Target, a response regulator from Bacteroidota (possibly a single domain of it): MRKIFLLEDDEGIREVLEILLTSEDYIVESFASIAEFRNRDTSTLPDLYLFDVMLPDGSGIALCRELKLNSDDEEVPVIIMSAHASLGDLKGICEPENFISKPFDISELLERIQSALV

Starting design, an 88-residue minibinder: SELERLIKVLFEIAVNDAGMPEKKAEKLAAVARKGQTKEAAHYLLAAMKYAAEKRFGKSEKEIEKVHKKVDELKEKIFKAIEELKRRQ

Predicted complex (target, then binder):
Amino acid sequence: MRKIFLLEDDEGIREVLEILLTSEDYIVESFASIAEFRNRDTSTLPDLYLFDVMLPDGSGIALCRELKLNSDDEEVPVIIMSAHASLGDLKGICEPENFISKPFDISELLERIQSALV
Amino acid sequence: SELERLIKVLFEIAVNDAGMPEKKAEKLAAVARKGQTKEAAHYLLAAMKYAAEKRFGKSEKEIEKVHKKVDELKEKIFKAIEELKRRQ
């Protein structure tokens, strides 16, 4: 089963996404802040990171850049959830197909995840 | 309250029409009770639409019946959320 690390500060959105992703047979570990994420068990890697851009203690884009510079996480795909963020701001850090605009349809999210995991 | 009534309708549609397991529908209803924002409601209702798509596959007629019920519920929930915010 594939594992997803979800970083989303809104409790309601986080819980809905957990319900949806576990319904699709993903194992989900979720975090409400970057600080919480940094305290994670790093002995195992997820198959995909799913980050919100706007977090209470920083930016999901900045965190994505940090992960891509670390050799252990370099190959793990990252999907960025952003409220109408410019694609130009993500160029060179995350490819356009690793970006999804909020509000999104659930089927759109699941298609992006499936594509990233190929 | 009107929102509590609508959350019961949400549960009924999730189980009876979209085919969600009762345990998952209870979790969605609990989320709706806790997080009363339009953004959270959007994803709750989108999850119900997706459950119907998964249940019925390519049976567009059955999917459309459930999607219509969810869309009607969405309008009512959004209105109820706005009413709660106005009273605060």

The site centres on the target's hydrophobic helical residues I13, V16, I19 and L20, bordered by E11, G12 and E15 at one end and S23 and E24 at the other. Alongside lie a loop from K102 to D105 and a helix bearing I106, S107 and L110. The binder faces this surface with helices 2 and 3. All structures and effects on binding described here are computed, not measured.

The first variant changes G to H at position 35, in binder helix 2. The short version: likely much better binding. Glycine has no consistent contact with the target, whereas histidine rests against target E11, G12 and E15 and hydrogen-bonds to E15. Target G12 has no side chain, so the ring probably fills open space above it. Some contacts lapse, including the salt bridge from binder E39 to target K102, yet this variant becomes the current lead.

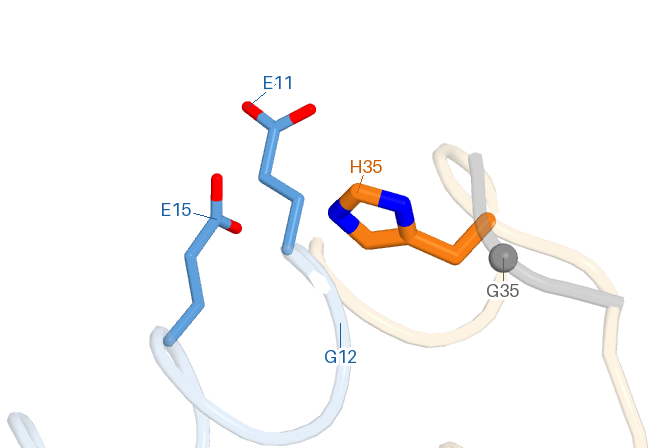
G to H at position 35, with the old residue in gray, the new one in orange and target E11, G12 and E15 in blue. These views use one predicted model apiece and draw its polar contacts as dashes; a bond that most other predictions lack is treated as absent in the text.

Changing L to Y at position 28, also in helix 2, is predicted to stabilize the complex. Leucine lies against target I19, while tyrosine spans both I19 and V16, and binder Y50 gains contact with target E24. The ring may help by covering more of the hydrophobic surface, at least with the neighbours it has in this design. The substitution is carried forward.

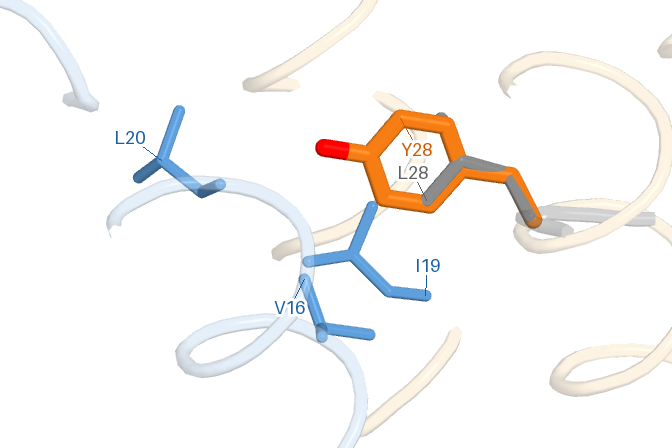
L to Y at position 28, beside target V16, I19 and L20.

Predicted binding under A to I at position 46, in helix 3, is severely impaired. Both side chains meet target I106, but binder Y28 now loses target V16, and binder E53 comes close to the like-charged target D105. The branched side chain is probably too bulky for this spot and shifts the binder. The current lead keeps alanine.

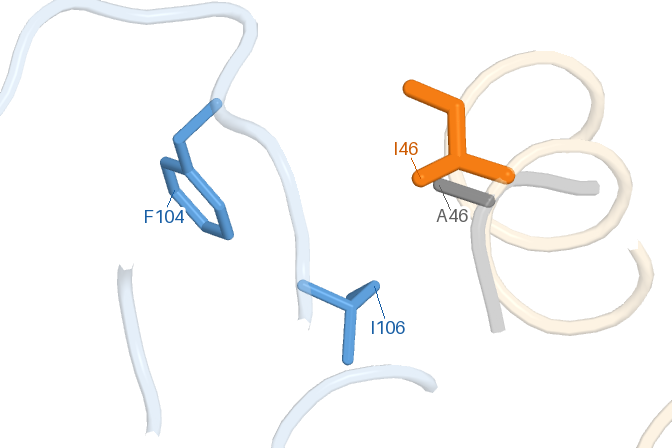
A to I at position 46, beside target F104 and I106.

In binder helix 2, V to K at position 31 is expected to weaken binding greatly. Valine only grazes target G12, E15, V16 and I19. The lysine variant cannot be placed reliably on the target, so there are no new contacts to interpret. A long, charged side chain may simply not fit here, despite the acidic residues nearby. The substitution is dropped.

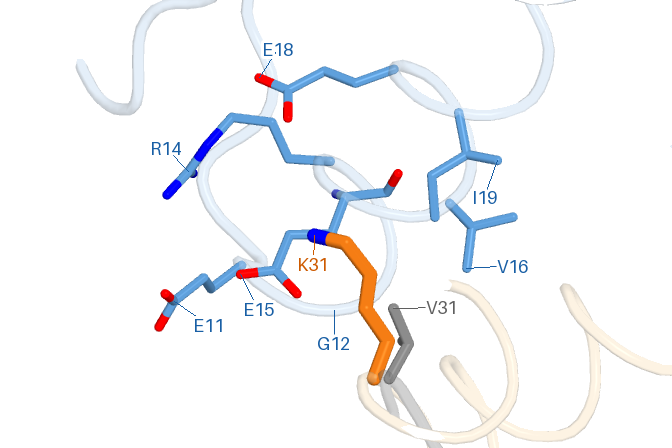
V to K at position 31, overlaid on the earlier design's pose, near target G12, E15, V16 and I19.

With Y to F at position 43 in place, modelled binding falls sharply. This helix 3 tyrosine sits among target I13, V16, P103 and F104. Phenylalanine exchanges P103 for target L17, and binder Y28 loses target V16. Only a hydroxyl has been removed, and it has no evident hydrogen bond to the target, so a role in positioning the ring is tentative. Tyrosine stays.

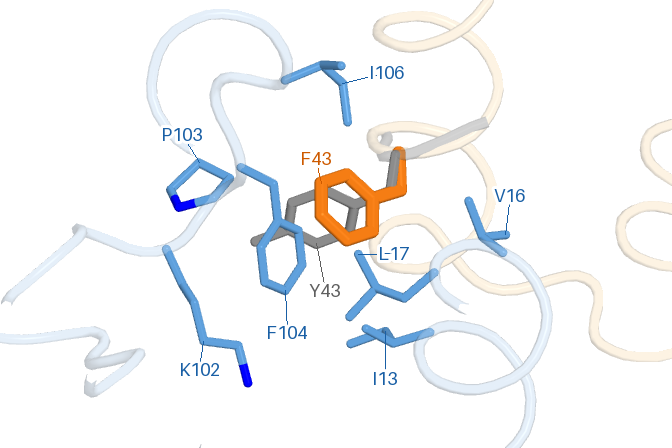
Y to F at position 43, among target I13, V16, L17, P103 and F104.

The short version for V to A at position 31: likely much worse binding. Alanine keeps faint contact with target V16 and I19 but no longer reaches G12 or E15, and binder Y28 again parts from target V16. Light as its contacts are, valine seems to occupy space that a methyl group cannot fill. The current lead is unchanged.

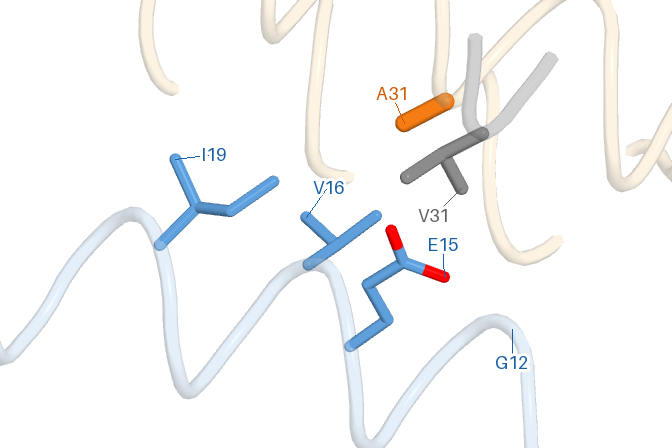
V to A at position 31, facing target G12, E15, V16 and I19.

Substituting Y to Q at position 50, in helix 3, strongly destabilizes the modelled complex. Tyrosine lies across target E24, I106, S107 and L110, linking both helices of the site, while glutamine retains only I106 and L110. Binder E53 gains a hydrogen bond to target S107, but binder Y28 loses target V16. The ring's broad surface is probably what glutamine lacks, and tyrosine is retained.

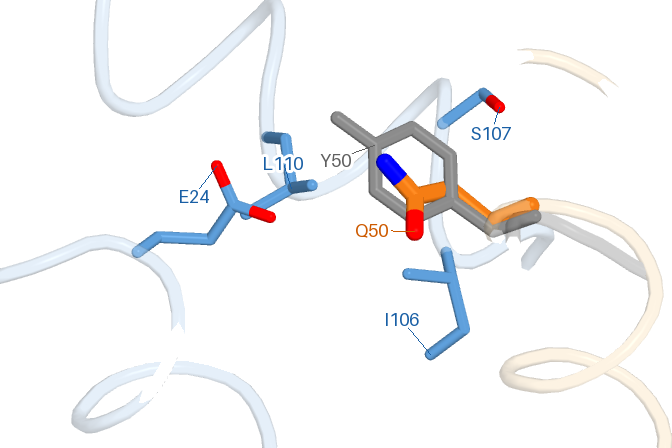
Y to Q at position 50, against target E24, I106, S107 and L110.

Computed binding under K to N at position 34, in helix 2, is roughly preserved. Lysine forms salt bridges with target E11 and E15, whereas asparagine makes no lasting contact, and binder L44 also loses target V16. Salt bridges at the edge of an interface often contribute little because water competes for the charges, which may be the case here. The current lead keeps lysine.

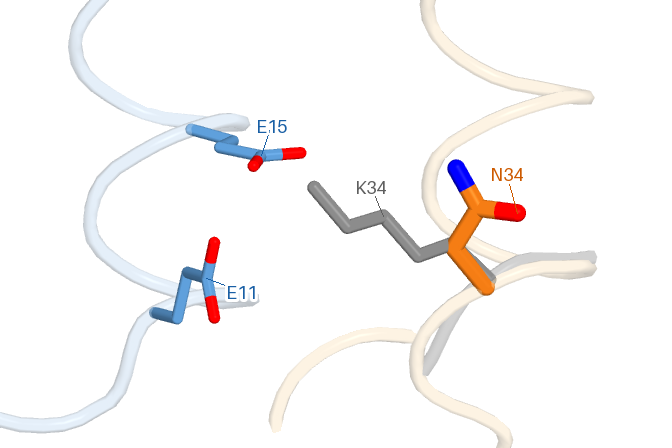
K to N at position 34, near target E11 and E15.

In binder helix 3, A to G at position 47 is predicted to weaken binding greatly. Either residue merely brushes target I106, so the local contact does not explain the result. The losses are in helix 2, where binder K24, K27 and Y28 let go of target S23, I19 and V16, respectively. Glycine may loosen helix 3 or its packing against helix 2. Alanine stays.

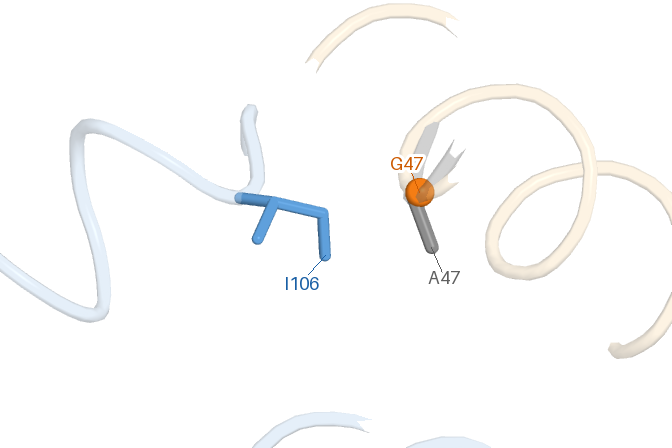
A to G at position 47, near target I106.

With A to S at position 46 in place, predicted binding rises. Serine keeps alanine's contact with target I106 and adds a hydrogen bond to that residue's backbone, while binder Y50 regains a hydrogen bond to target E24. Taken with the isoleucine variant, this suggests a tight space with room for a hydroxyl that can satisfy a backbone group. This variant becomes the current lead.

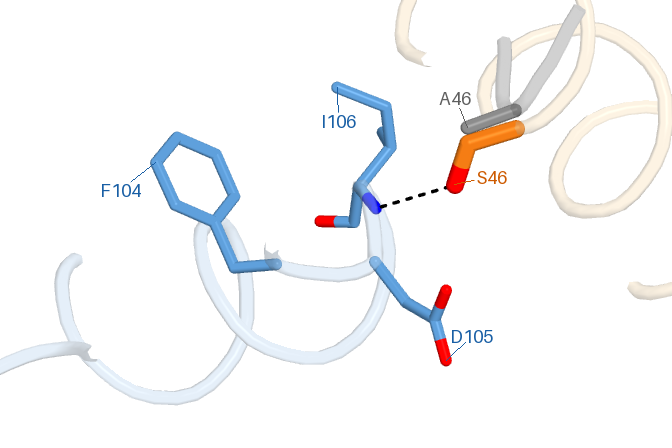
A to S at position 46, beside target F104, D105 and I106.

The computed outcome of L to I at position 44, in helix 3, is a more stable complex. Both isomers touch target V16, and the visible gain is nearby, where binder V31 settles against target E15. Moving the branch closer to the backbone may adjust how the helices sit together, though the contacts offer only a partial explanation. The substitution is carried forward.

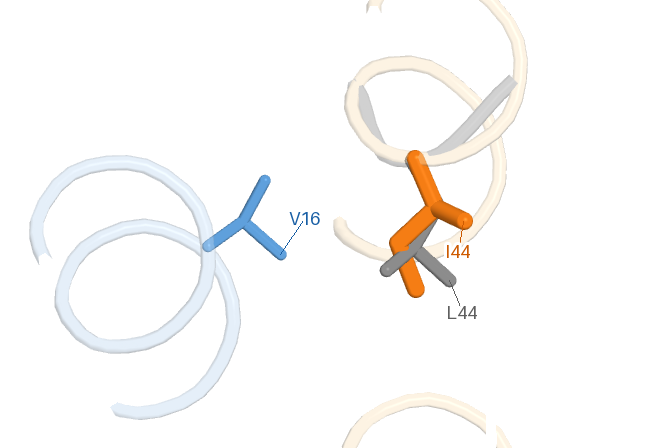
L to I at position 44, against target V16.

Binding under E to Q at position 39, in helix 3, is expected to be about the same. Glutamate and glutamine both lean on target I13. The salt bridge to target K102 lapses as early as the first variant, so this position probably contributes through its shape more than its charge. The current lead keeps glutamate.

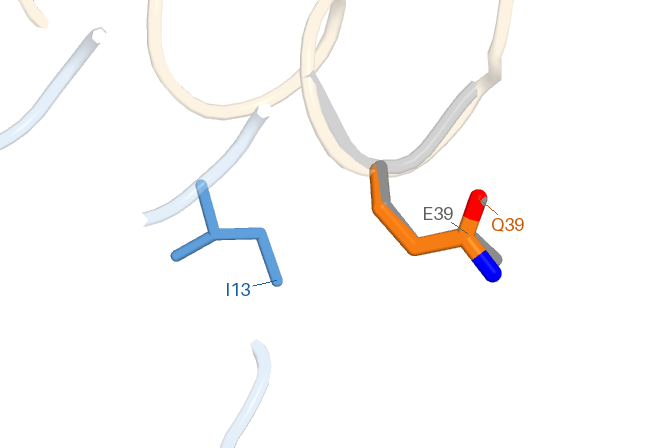
E to Q at position 39, beside target I13.

The short version for Y to L at position 28, a return to the starting residue: likely no real change in binding. Leucine keeps target I19 and trades V16 for L20. Binder V31 picks up target V16 and binder A47 picks up target L20, while binder Y50 loses target E24. Such repacking may explain why tyrosine's earlier advantage fades now that the binder carries S46 and I44. Tyrosine stays.

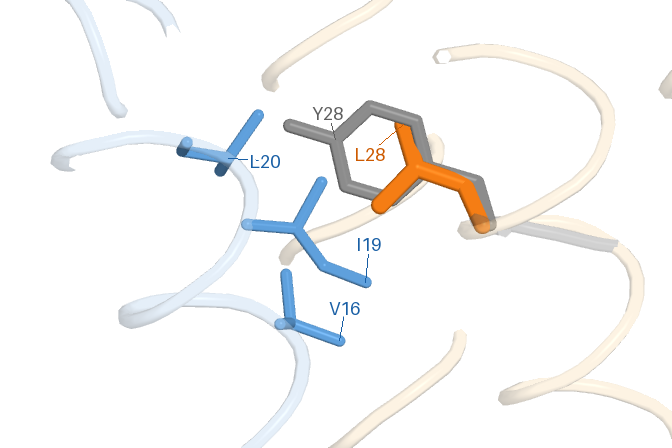
Y to L at position 28, beside target V16, I19 and L20.

Changing H to Q at position 35 leaves the predicted stability of the complex about level. Histidine contacts target E11 and G12 and hydrogen-bonds to E15. Glutamine still covers G12 and directs its hydrogen bond to E11. A polar side chain that reaches over G12 to either glutamate therefore seems sufficient, with or without a ring. Histidine is retained.

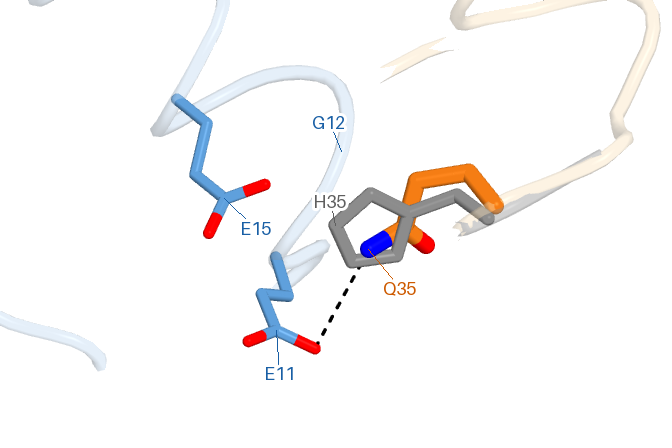
H to Q at position 35, facing target E11, G12 and E15.

Modelled binding under A to V at position 47 is essentially preserved. Valine makes firmer contact with target I106 than alanine does. Binder Y28 gains a hydrogen bond to the backbone of target L20, and binder E53 one to target S107, while binder K24 loses its bond to target S23. Set beside glycine, this suggests that having a side chain matters more than enlarging it. The current lead keeps alanine.

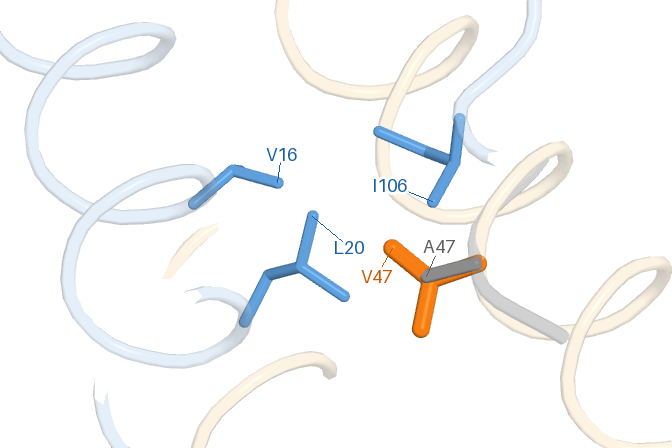
A to V at position 47, among target V16, L20 and I106.

Back in binder helix 2, V to N at position 31 is predicted to leave binding much as it is. Valine rests on target E15, whereas asparagine hydrogen-bonds to E15 and to the backbone of target G12. Since lysine and alanine both fare badly, albeit in an earlier lead, intermediate size appears to matter more than hydrophobicity. Valine stays.

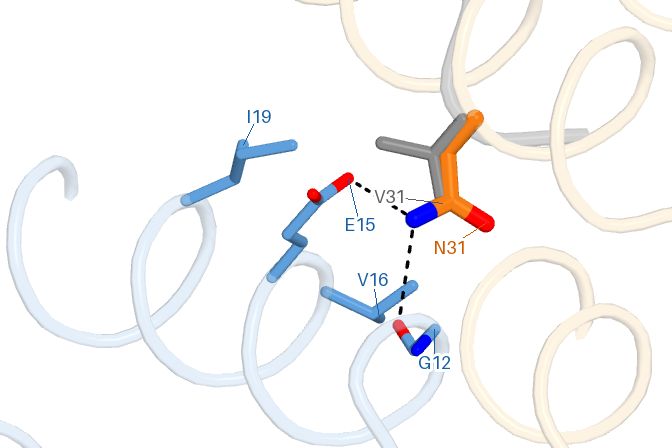
V to N at position 31, facing target G12, E15, V16 and I19.

The best design overall combines G to H at position 35, L to Y at position 28, A to S at position 46 and L to I at position 44. Its interface is modelled with confidence, and it is predicted to bind far better than the starting design.

Final sequence: SELERLIKVLFEIAVNDAGMPEKKAEKYAAVARKHQTKEAAHYILSAMKYAAEKRFGKSEKEIEKVHKKVDELKEKIFKAIEELKRRQ

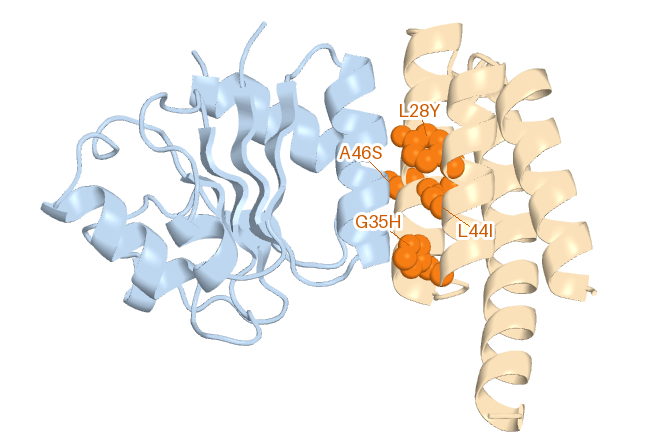
The whole final complex, with the target in pale blue, the binder in pale orange and the side chains that differ from the start as orange spheres.

Against this target, the predictions favor a binder anchored by tyrosines on helix 3: Y43 among target I13, V16 and F104, and Y50 across target E24, I106, S107 and L110. Between them, binder position 46 does best with a small side chain that can hydrogen-bond to the backbone of target I106. Position 44 prefers isoleucine to leucine against target V16, and position 47 accepts alanine or valine.

On helix 2, they favor histidine or glutamine at position 35 to cover target G12 and bond to a neighbouring glutamate, and a medium-sized residue such as valine or asparagine at 31. Position 28 suits a sizeable hydrophobic side chain over target I19, with tyrosine's advantage over leucine depending on its neighbours. The charges on binder K34 and E39 each appear dispensable. The choices the predictions count against are glycine at 35 or 47, lysine or alanine at 31, the bulk of isoleucine at 46, phenylalanine at 43 and glutamine at 50.